User: The target is a DUF3617 domain-containing protein from Sphingomonas.

Target sequence: MNTTFLGARSVALTIAAATAAASLPTAAAAQVAGWHGRYVWEEDVGRRGGTDPGDSIAAFITYRLQVGPNAGSTGCRLEGQGLQTNKRILCTITPQRGSAIVKFYGYGPDNMFDDGYRRGQTLFTLTRGPRGITTTLQALKPSNRATPRSGTLFRRAG

Starting minibinder: MRRSRKRKPNEYKMTFFNDGVPIDAFFTIESGEVSYYDENGEPIEVPPRIQRVIQEQVELFIERYRRERR

Folding the sequences together gives this model.
């Protein structure tokens, strides 16, 4: 008499519990969500043209990092655009207590040039501090050798 | 929030500053013709000497693209 009753309830509860557990974010996913957003770094790459101010112009590269479910298949996308630069990079982001490690995954379809990155190579690290986010550059190198490799580079833009 | 001109498909952008004024230069590989806009997406005039500097940078980019074609 109770066989149908017990079997149906036991199976349903087990499925519901597994479904509920599967829908909860992992600790890593929750930590990544804290880094969601858009970040921008504008690098001054020096002047081009003649020696006089009226005959020369300052040039820039803009780096845009997007983190989140809309940032490509890996949830992390890095663009570089500006002087002699057209980067379209898929990345991964791994949070580590107050920091996030951004690693190369692959090039996007519109990427222009091969910069020699290997999958899993660390591009840079973002670190939260009392004065905001600090960037430590690793495999991603600035175009201008005068640019610091560490400091307030990427800033939250939205 | 800055309202720069949106980039069209197959367009590329370089950003410069002339005397503290930002210039967004848009071009395509096919034509190499350069259009100039301010940070608000409005067309601007660029002095001919500065246009030549920017156009040289665009030509270098296009030459590299064609050399490294995929």
């Amino acid at each position: 008499m109770n066989t149908t009753f017990l079997g149906a309830r036991s199976v349903a509860l087990t499925i519901a519990a597994a479904t509920a557990a599967a829908s909860l974010p992992t600790a890593a996913a929750a930590q990544v969500a804290g880094w969601h957003g858009r970040y921008v770094w504008e690098e001054d790459v020096g002047r081009r043209g003649g020696t006089d101010p009226g005959d020369s112009i300052a040039a820039f590269i803009t780096y845009r990092l997007q983190v989140g479910p809309n940032a490509g298949s890996t949830g992390c996308r890095l663009e570089g655009q500006g002087l002699q630069t057209n980067k379209r990079i898929l990345c991964t982001i791994t949070p580590q207590r107050g920091s996030a490690i951004v690693k190369f995954y692959g090039y996007g379809p519109d990427n222009m040039f091969d910069d020699g990155y290997r999958r899993g190579q660390t591009l840079f690290t973002l670190t939260r501090g009392p004065r905001g986010i600090t960037t430590t550059l690793q495999a991603l190198k600035p175009s201008n050798r005068a640019t610091p490799r560490s400091g307030t580079l990427f800033r939250r833009a939205g | 929030m800055r309202r720069s001109r949106k980039r069209k498909p197959n367009e590329y952008k370089m950003t410069f500053f002339n005397d503290g004024v930002p210039i967004d230069a848009f071009f395509t590989i096919e034509s190499g013709e350069v259009s100039y806009y301010d940070e608000n997406g409005e067309p601007i005039e660029v002095p001919p000497r500065i246009q030549r500097v920017i156009q040289e940078q665009v030509e270098l980019f296009i030459e590299r693209y064609r050399r490294e074609r995929r």

Advisor: Every structure and binding outcome here is a computed prediction, and none comes from measurement.

User: The first candidate makes binder edits R7H and I50V. Loop residue R7 lies near the target's like-charged R88, and helix residue I50 rests against target D55, S56 and I57. Are these edits predicted to let the binder engage the target more strongly?

Advisor: No, about as strongly, so the start remains the working design. H7 hydrogen-bonds to target Q81, while the smaller V50 reaches only target I57. Relieved repulsion might offset lost packing, or both might matter little.

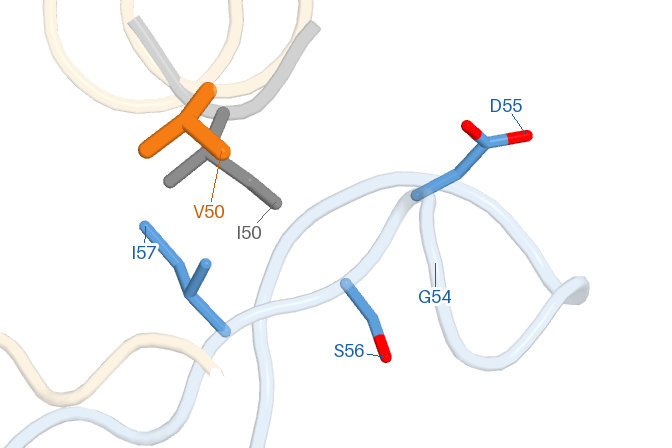
I50V beside target D55, S56 and I57, with the old side chain gray, the new one orange and target residues blue. In every panel, a dashed line is a polar contact in that particular model; some don't hold up in repeat predictions, and the text doesn't count them.

User: In the binder's helix, V53 touches target R48, G49 and I57, while Q57 touches target R48 and L83 and hydrogen-bonds to Q84. How does V53E with Q57W stack up against the working design?

Advisor: Far behind it in predicted binding. No reliable pose emerges, so the new contacts are unknown. A charge in a packed site or an oversized ring could each disrupt the helix's fit.

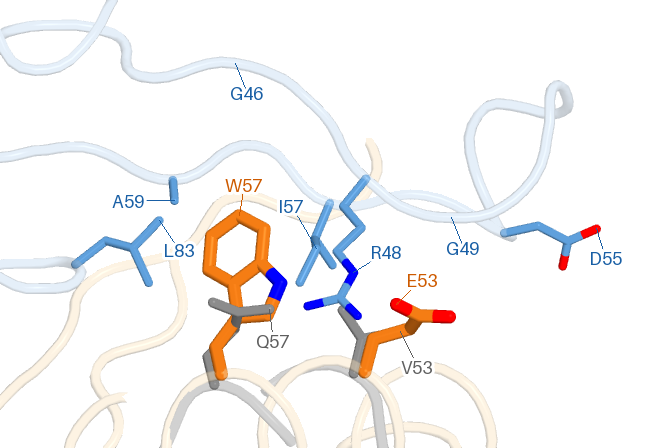
Q57W and V53E, with target residues including R48, G49, I57 and L83.

User: Another helix candidate pairs I54W with Q57N. Binder I54 contacts target I57, and binder Q57 meets target R48, L83 and Q84. Does it lose or gain affinity?

Advisor: It loses a great deal of predicted affinity, again without a trustworthy pose. Tryptophan may crowd the interface, and the shorter asparagine may fall short of glutamine's partners.

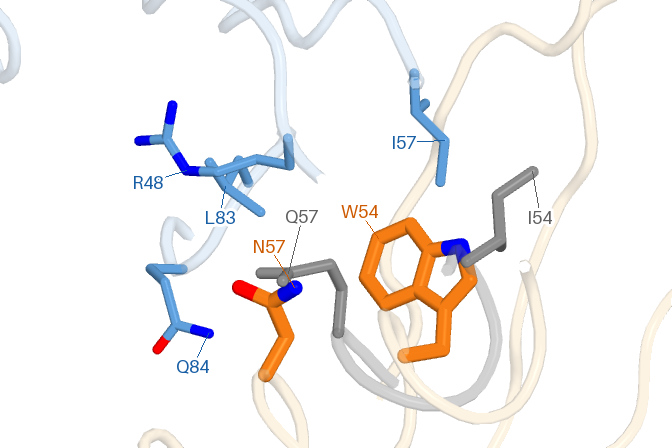
Q57N and I54W with target R48, I57, L83 and Q84.

User: Binder R49 forms a salt bridge with target D55, and binder R64 leans on target F113. Which binds more tightly, a candidate with R49K and R64K or the working design?

Advisor: Neither; they look equivalent in the predictions. Both contacts survive, suggesting that either long, positive side chain serves at these helix positions.

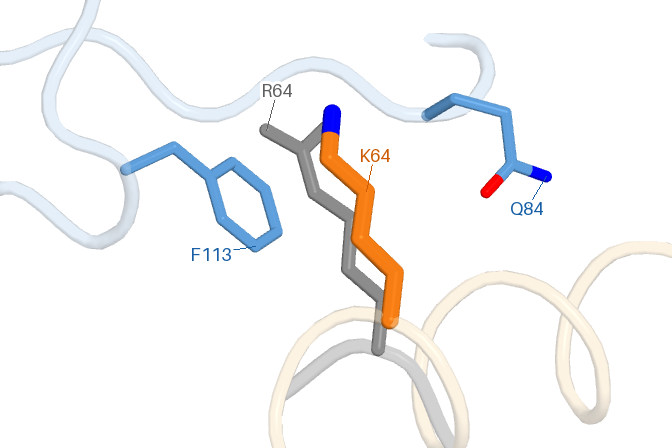
R64K with target Q84 and F113.

User: K13, in the binder's first strand, lies against target Q81. Will K13Q make the binder engage more strongly?

Advisor: No, predicted binding is about the same. Q13 keeps that contact and adds a backbone hydrogen bond, and binder R69 bonds to the backbone of target N111 and M112. These additions bring no evident benefit.

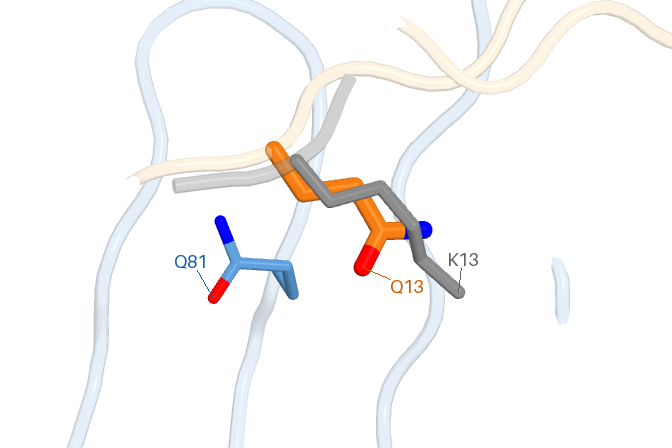
K13Q with target Q81.

User: The binder's terminal R70 has no lasting target contact. How does R70I compare with the working design?

Advisor: Roughly level in modelled binding. I70 finds no steady partner either, which probably explains the result, although binder I50 loses touch with target S56.

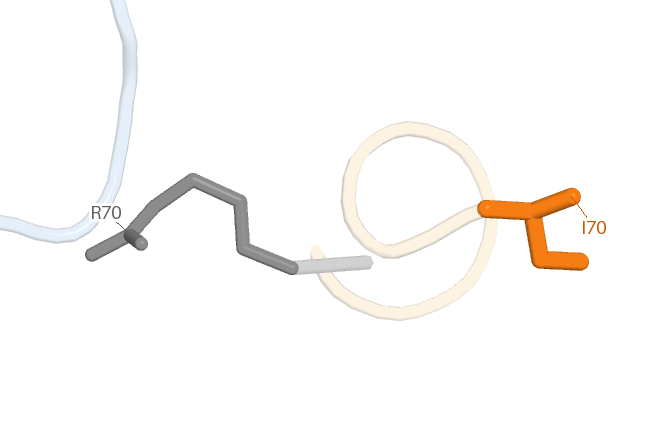
R70I, with the old binder overlaid on the new pose and no target residue near enough to draw.

User: Binder loop residue K8 also lacks a steady target partner. Does K8G lose or gain affinity?

Advisor: Neither gain nor loss is predicted. G8 likewise makes no stable contact, so this side chain seems dispensable. Binder R69 picks up contacts with target N111 and M112, again without apparent benefit.

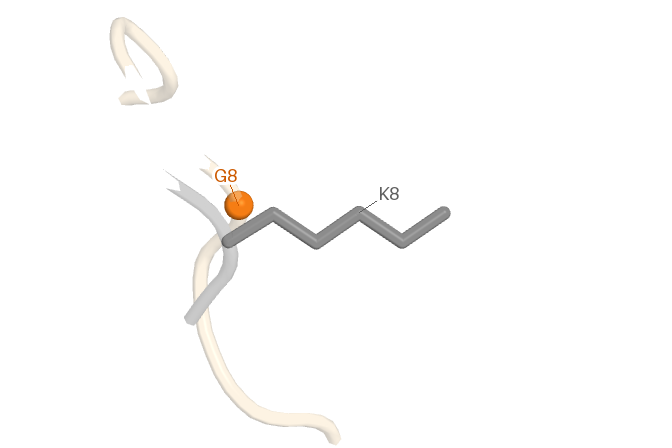
K8G, with no target residue within drawing distance.

User: Binder R7 sits near target R88, and strand residue F16 nestles against target I57, A59 and L83. Which binds more tightly, R7Y with F16W or the working design?

Advisor: The working design is predicted to. The candidate adopts a different pose, with Y7 touching target E42 and T62 and hydrogen-bonding to E42, and W16 against target D55 and I57. Tryptophan may be too large for the phenylalanine's site, though this pair alone cannot show that.

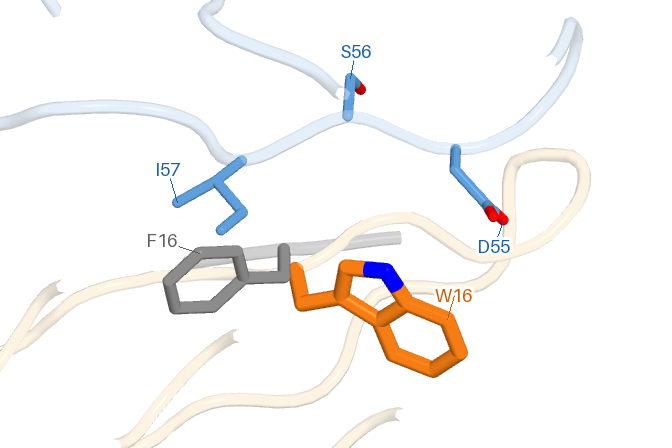
F16W near target D55, S56 and I57, with the old binder overlaid on the new pose.

User: Now R7Y comes with R49K, changing the binder's arginines beside target R88 and D55. Will this candidate engage more strongly?

Advisor: No, about as strongly, by prediction. Y7 touches and hydrogen-bonds to target Q81, K49 keeps the salt bridge, and binder I54 loses target I57. Since R7Y is tolerated here, F16W is the likelier cause of the previous loss.

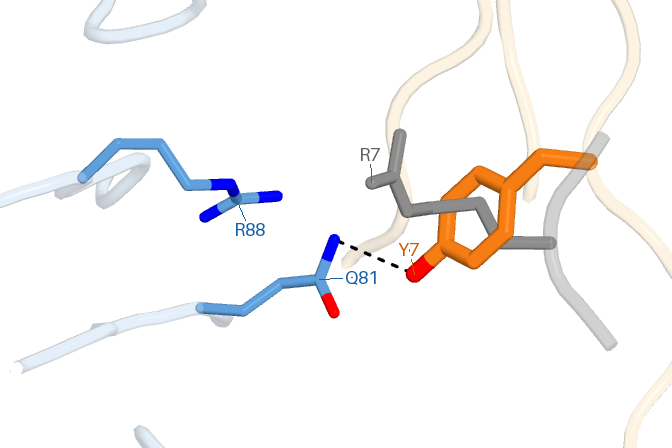
R7Y with target Q81 and R88.

User: Binder F17 pairs its backbone with target A58 and rests on target F60, while binder L60 only grazes target Q84. How does F17Y with L60S stack up?

Advisor: Roughly level in predicted binding. Y17 preserves both contacts, and S60 stays marginal. Binder N18 trades target I57 for a bond to the S56 backbone, while binder K13 loses its packing and Q57 a hydrogen bond. The preserved strand pairing may matter more than these shifts.

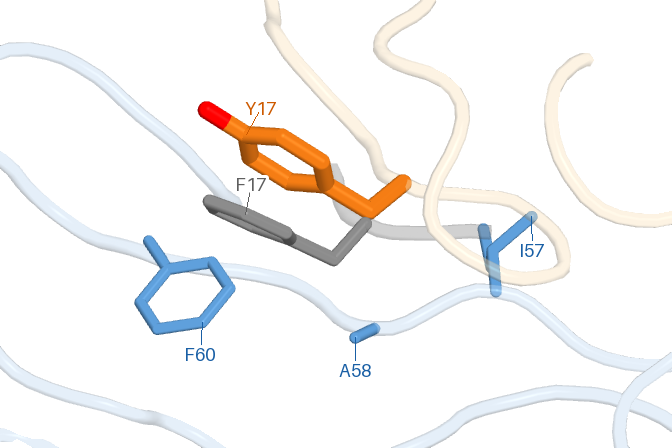
F17Y with target I57, A58 and F60.

User: Binder R64 lies against target F113, and binder R70 has no regular partner. Does R64F with R70A lose or gain affinity?

Advisor: It loses predicted affinity. F64 still meets target F113, A70 stays unengaged, and binder I50 loses target D55. The earlier tolerance of R70I casts suspicion on R64F, but the contacts offer no clear explanation.

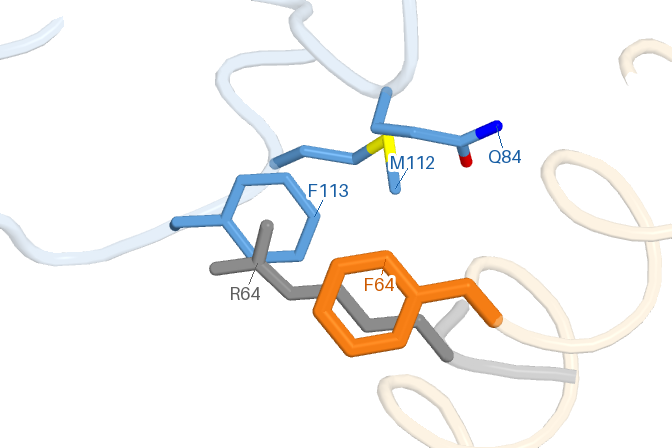
R64F with target Q84, M112 and F113.

User: Binder helix residues R64 and Y65 contact target F113 and M112, respectively. Which binds more tightly, R64Y with Y65V or the working design?

Advisor: The working design, according to the predictions. Both new residues touch target F113, and position 65 gives up M112. Binder Q57 and F61 each lose a hydrogen bond to target Q84, while binder N18 swaps target I57 for bonds to the P53 and S56 backbone. A ring at 64, a smaller residue at 65, or both may seat the helix less well.

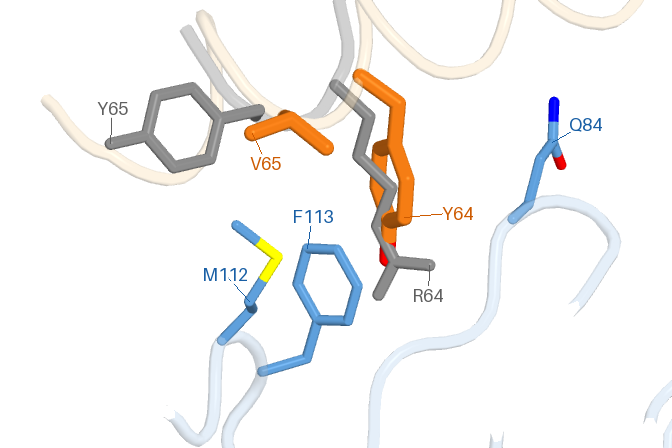
R64Y and Y65V with target Q84, M112 and F113.

User: Binder R7 neighbors target R88, and strand residue N18 touches target I57. Will R7P with N18F let the binder engage more strongly?

Advisor: Yes, more strongly in the predictions, and this becomes the working design. P7 just brushes target Q81, while F18 covers target G54 and I57. Broader nonpolar packing and removal of a repelling charge are both plausible reasons, and neither edit appears alone.

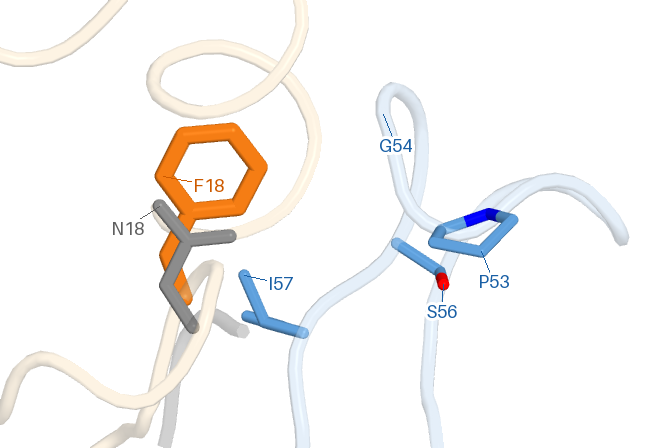
N18F with target P53, G54, S56 and I57.

User: R69, late in the binder's helix, makes only glancing contact with target N111 and M112. How does R69Q fare against the new working design?

Advisor: Roughly level in computed binding, so it is not kept. Q69 has no persistent contact, and binder Q57 loses a hydrogen bond to target Q84. Position 69 seems peripheral.

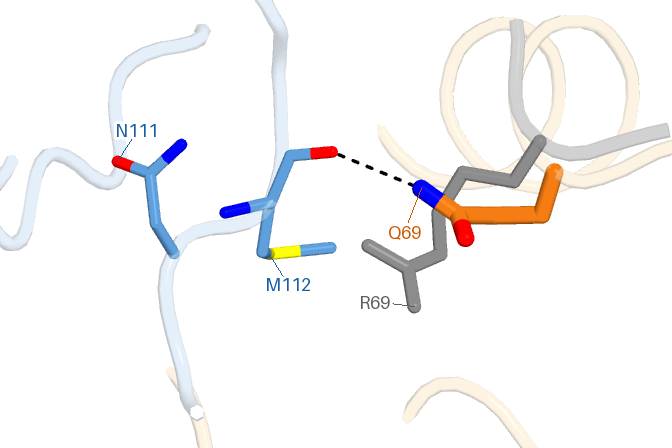
R69Q with target N111 and M112.

User: Binder I50 touches target D55, S56 and I57, and binder V53 touches target R48, G49 and I57. Does I50V with V53E lose or gain affinity?

Advisor: It suffers a large predicted loss. V50 retains only target I57, and E53 only target G49 and I57. Binder I54 and Q57 lose target I57 and R48, respectively, though binder F18 gains target D55. I50V is tolerated in the first candidate, whereas both candidates containing V53E fall far behind. The likely problem is a carboxylate partly shielded from water, with no salt bridge to compensate.

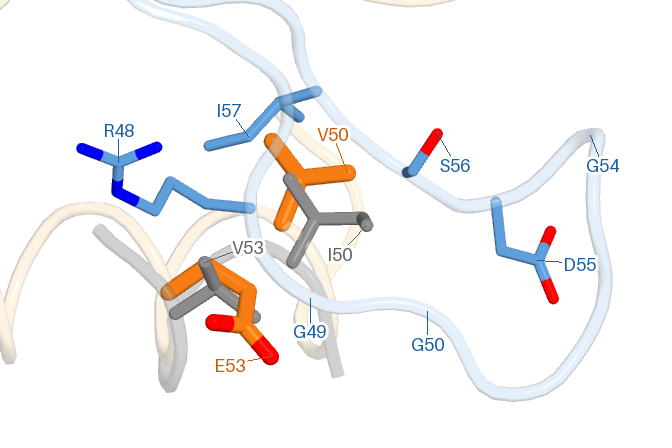
V53E and I50V, with target residues including R48, G49, D55 and I57.

User: P22, in the binder's second strand, has no stable target contact. Which binds more tightly, P22H or the working design?

Advisor: The P22H candidate is predicted to, and it becomes the working design. H22 has no stable contact either, so contacts do not explain the gain. Proline lacks a backbone NH and often distorts strands, so replacing it may steady the binder's sheet.

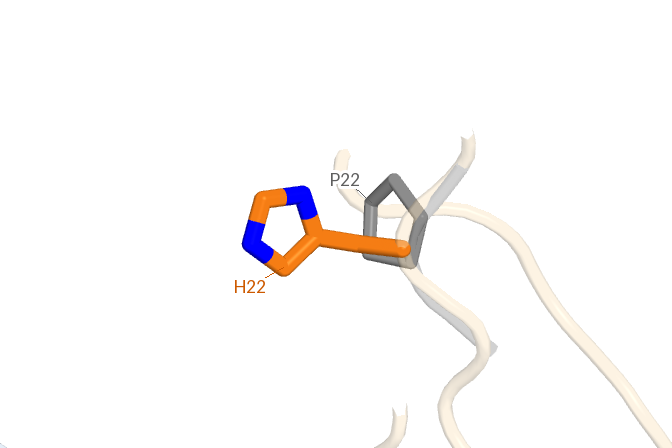
P22H, with no target residue close enough to show.

User: In the binder's first strand, M14 now touches target G82 and L83, while F17 pairs with target A58 and lies on F60. Will M14L with F17E strengthen engagement?

Advisor: Yes, predicted binding is far stronger, and both edits join the working design. L14 touches target G82, E17 keeps both of its position's contacts, and binder T15 gains packing against target F60. Hydrogen bonds to target Q84 pass from binder Q57 and F61 to binder L60 and R64. Branched leucine may let the helix settle differently, and glutamate may suit a partly exposed site, but their contributions cannot be separated.

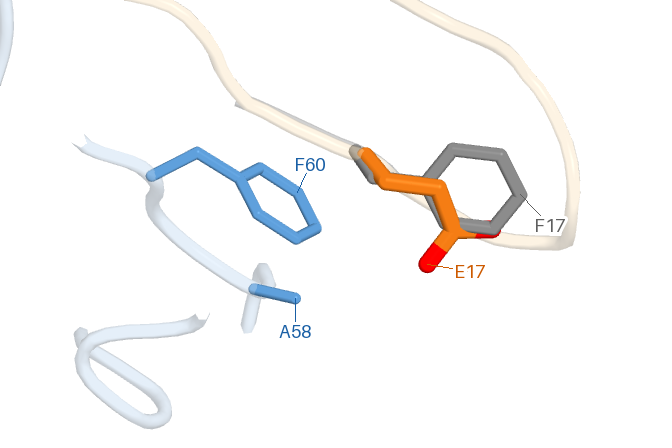
F17E with target A58 and F60.

User: Binder F18 covers target G54 and I57, while binder R69 now lacks a steady partner. How does F18H with R69H stack up?

Advisor: Roughly level in predicted binding, so the working design stands. H18 touches target I57 and bonds to the G54 backbone, while H69 touches target M112 and bonds to its backbone. Polar contacts may make up for reduced nonpolar packing.

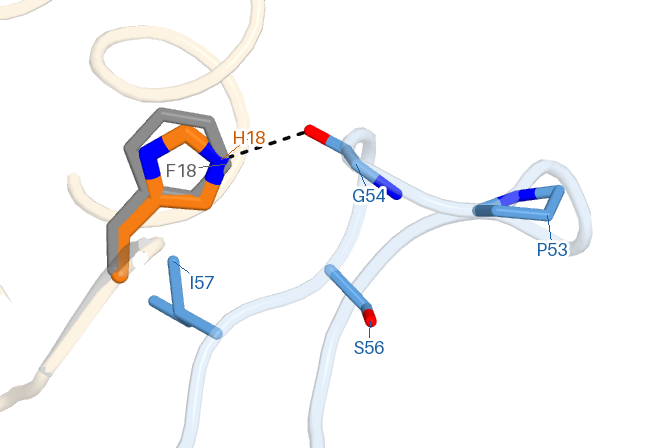
F18H with target P53, G54, S56 and I57.

User: Binder R64 now hydrogen-bonds to the backbone of target Q84 and leans on F113. Does R64K lose or gain affinity?

Advisor: Neither is expected, and arginine stays. K64 keeps both interactions and also rests against target Q84, probably because lysine likewise offers a long stem and a hydrogen-bond donor.

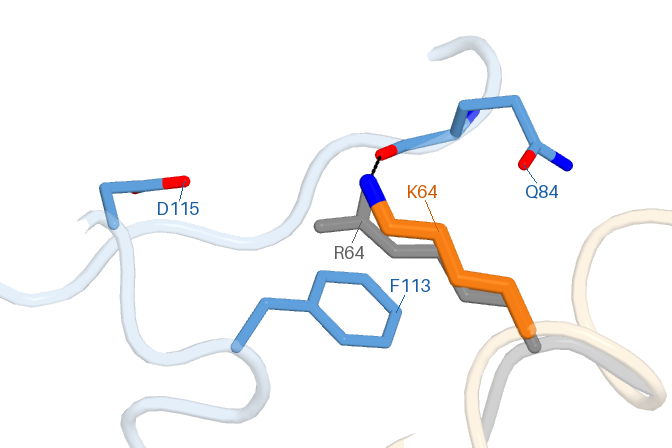
R64K with target Q84, F113 and D115.

User: Which design comes out best overall?

Advisor: The one carrying R7P, M14L, F17E, N18F and P22H. It is predicted to bind far better than the start, with a confidently modelled interface.

Its sequence: MRRSRKPKPNEYKLTFEFDGVHIDAFFTIESGEVSYYDENGEPIEVPPRIQRVIQEQVELFIERYRRERR

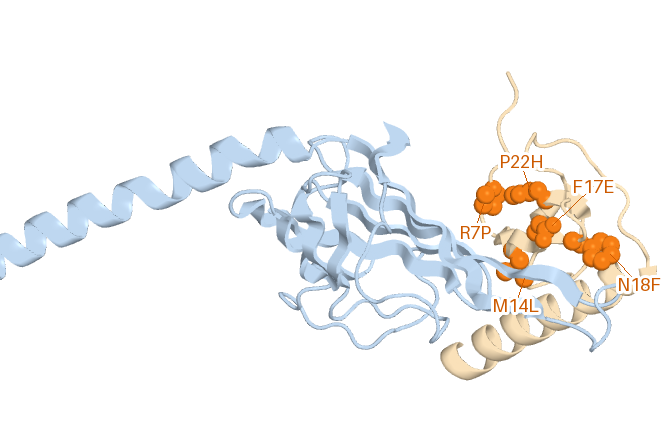
The whole final complex, with the target pale blue, the binder pale orange and side chains that differ from the start as orange spheres.

User: What does this target want from a binder?

Advisor: The predictions favor a strand and a helix working together. Binder positions 15 and 17 pair their backbones with target F60 and A58, F16 fits against target I57, A59 and L83, and either phenylalanine or histidine at 18 covers target I57. Leucine at 14 and glutamate at 17 are favored as a pair, and histidine is preferred to proline at 22.

Along the helix, they favor arginine or lysine at 49 for target D55, and compact nonpolar residues at 50, 53 and 54 around target I57. Binder Q57 lies against target R48 and L83, and the binder's F61 and Y65 rings cover the target's M112 and F113 patch. Position 64 suits a long, positive side chain that reaches the backbone of target Q84.

The predictions argue against glutamate at 53, tryptophan at 16, 54 or 57, asparagine at 57, aromatic rings at 64 and valine at 65, although each of these warnings rests on paired edits.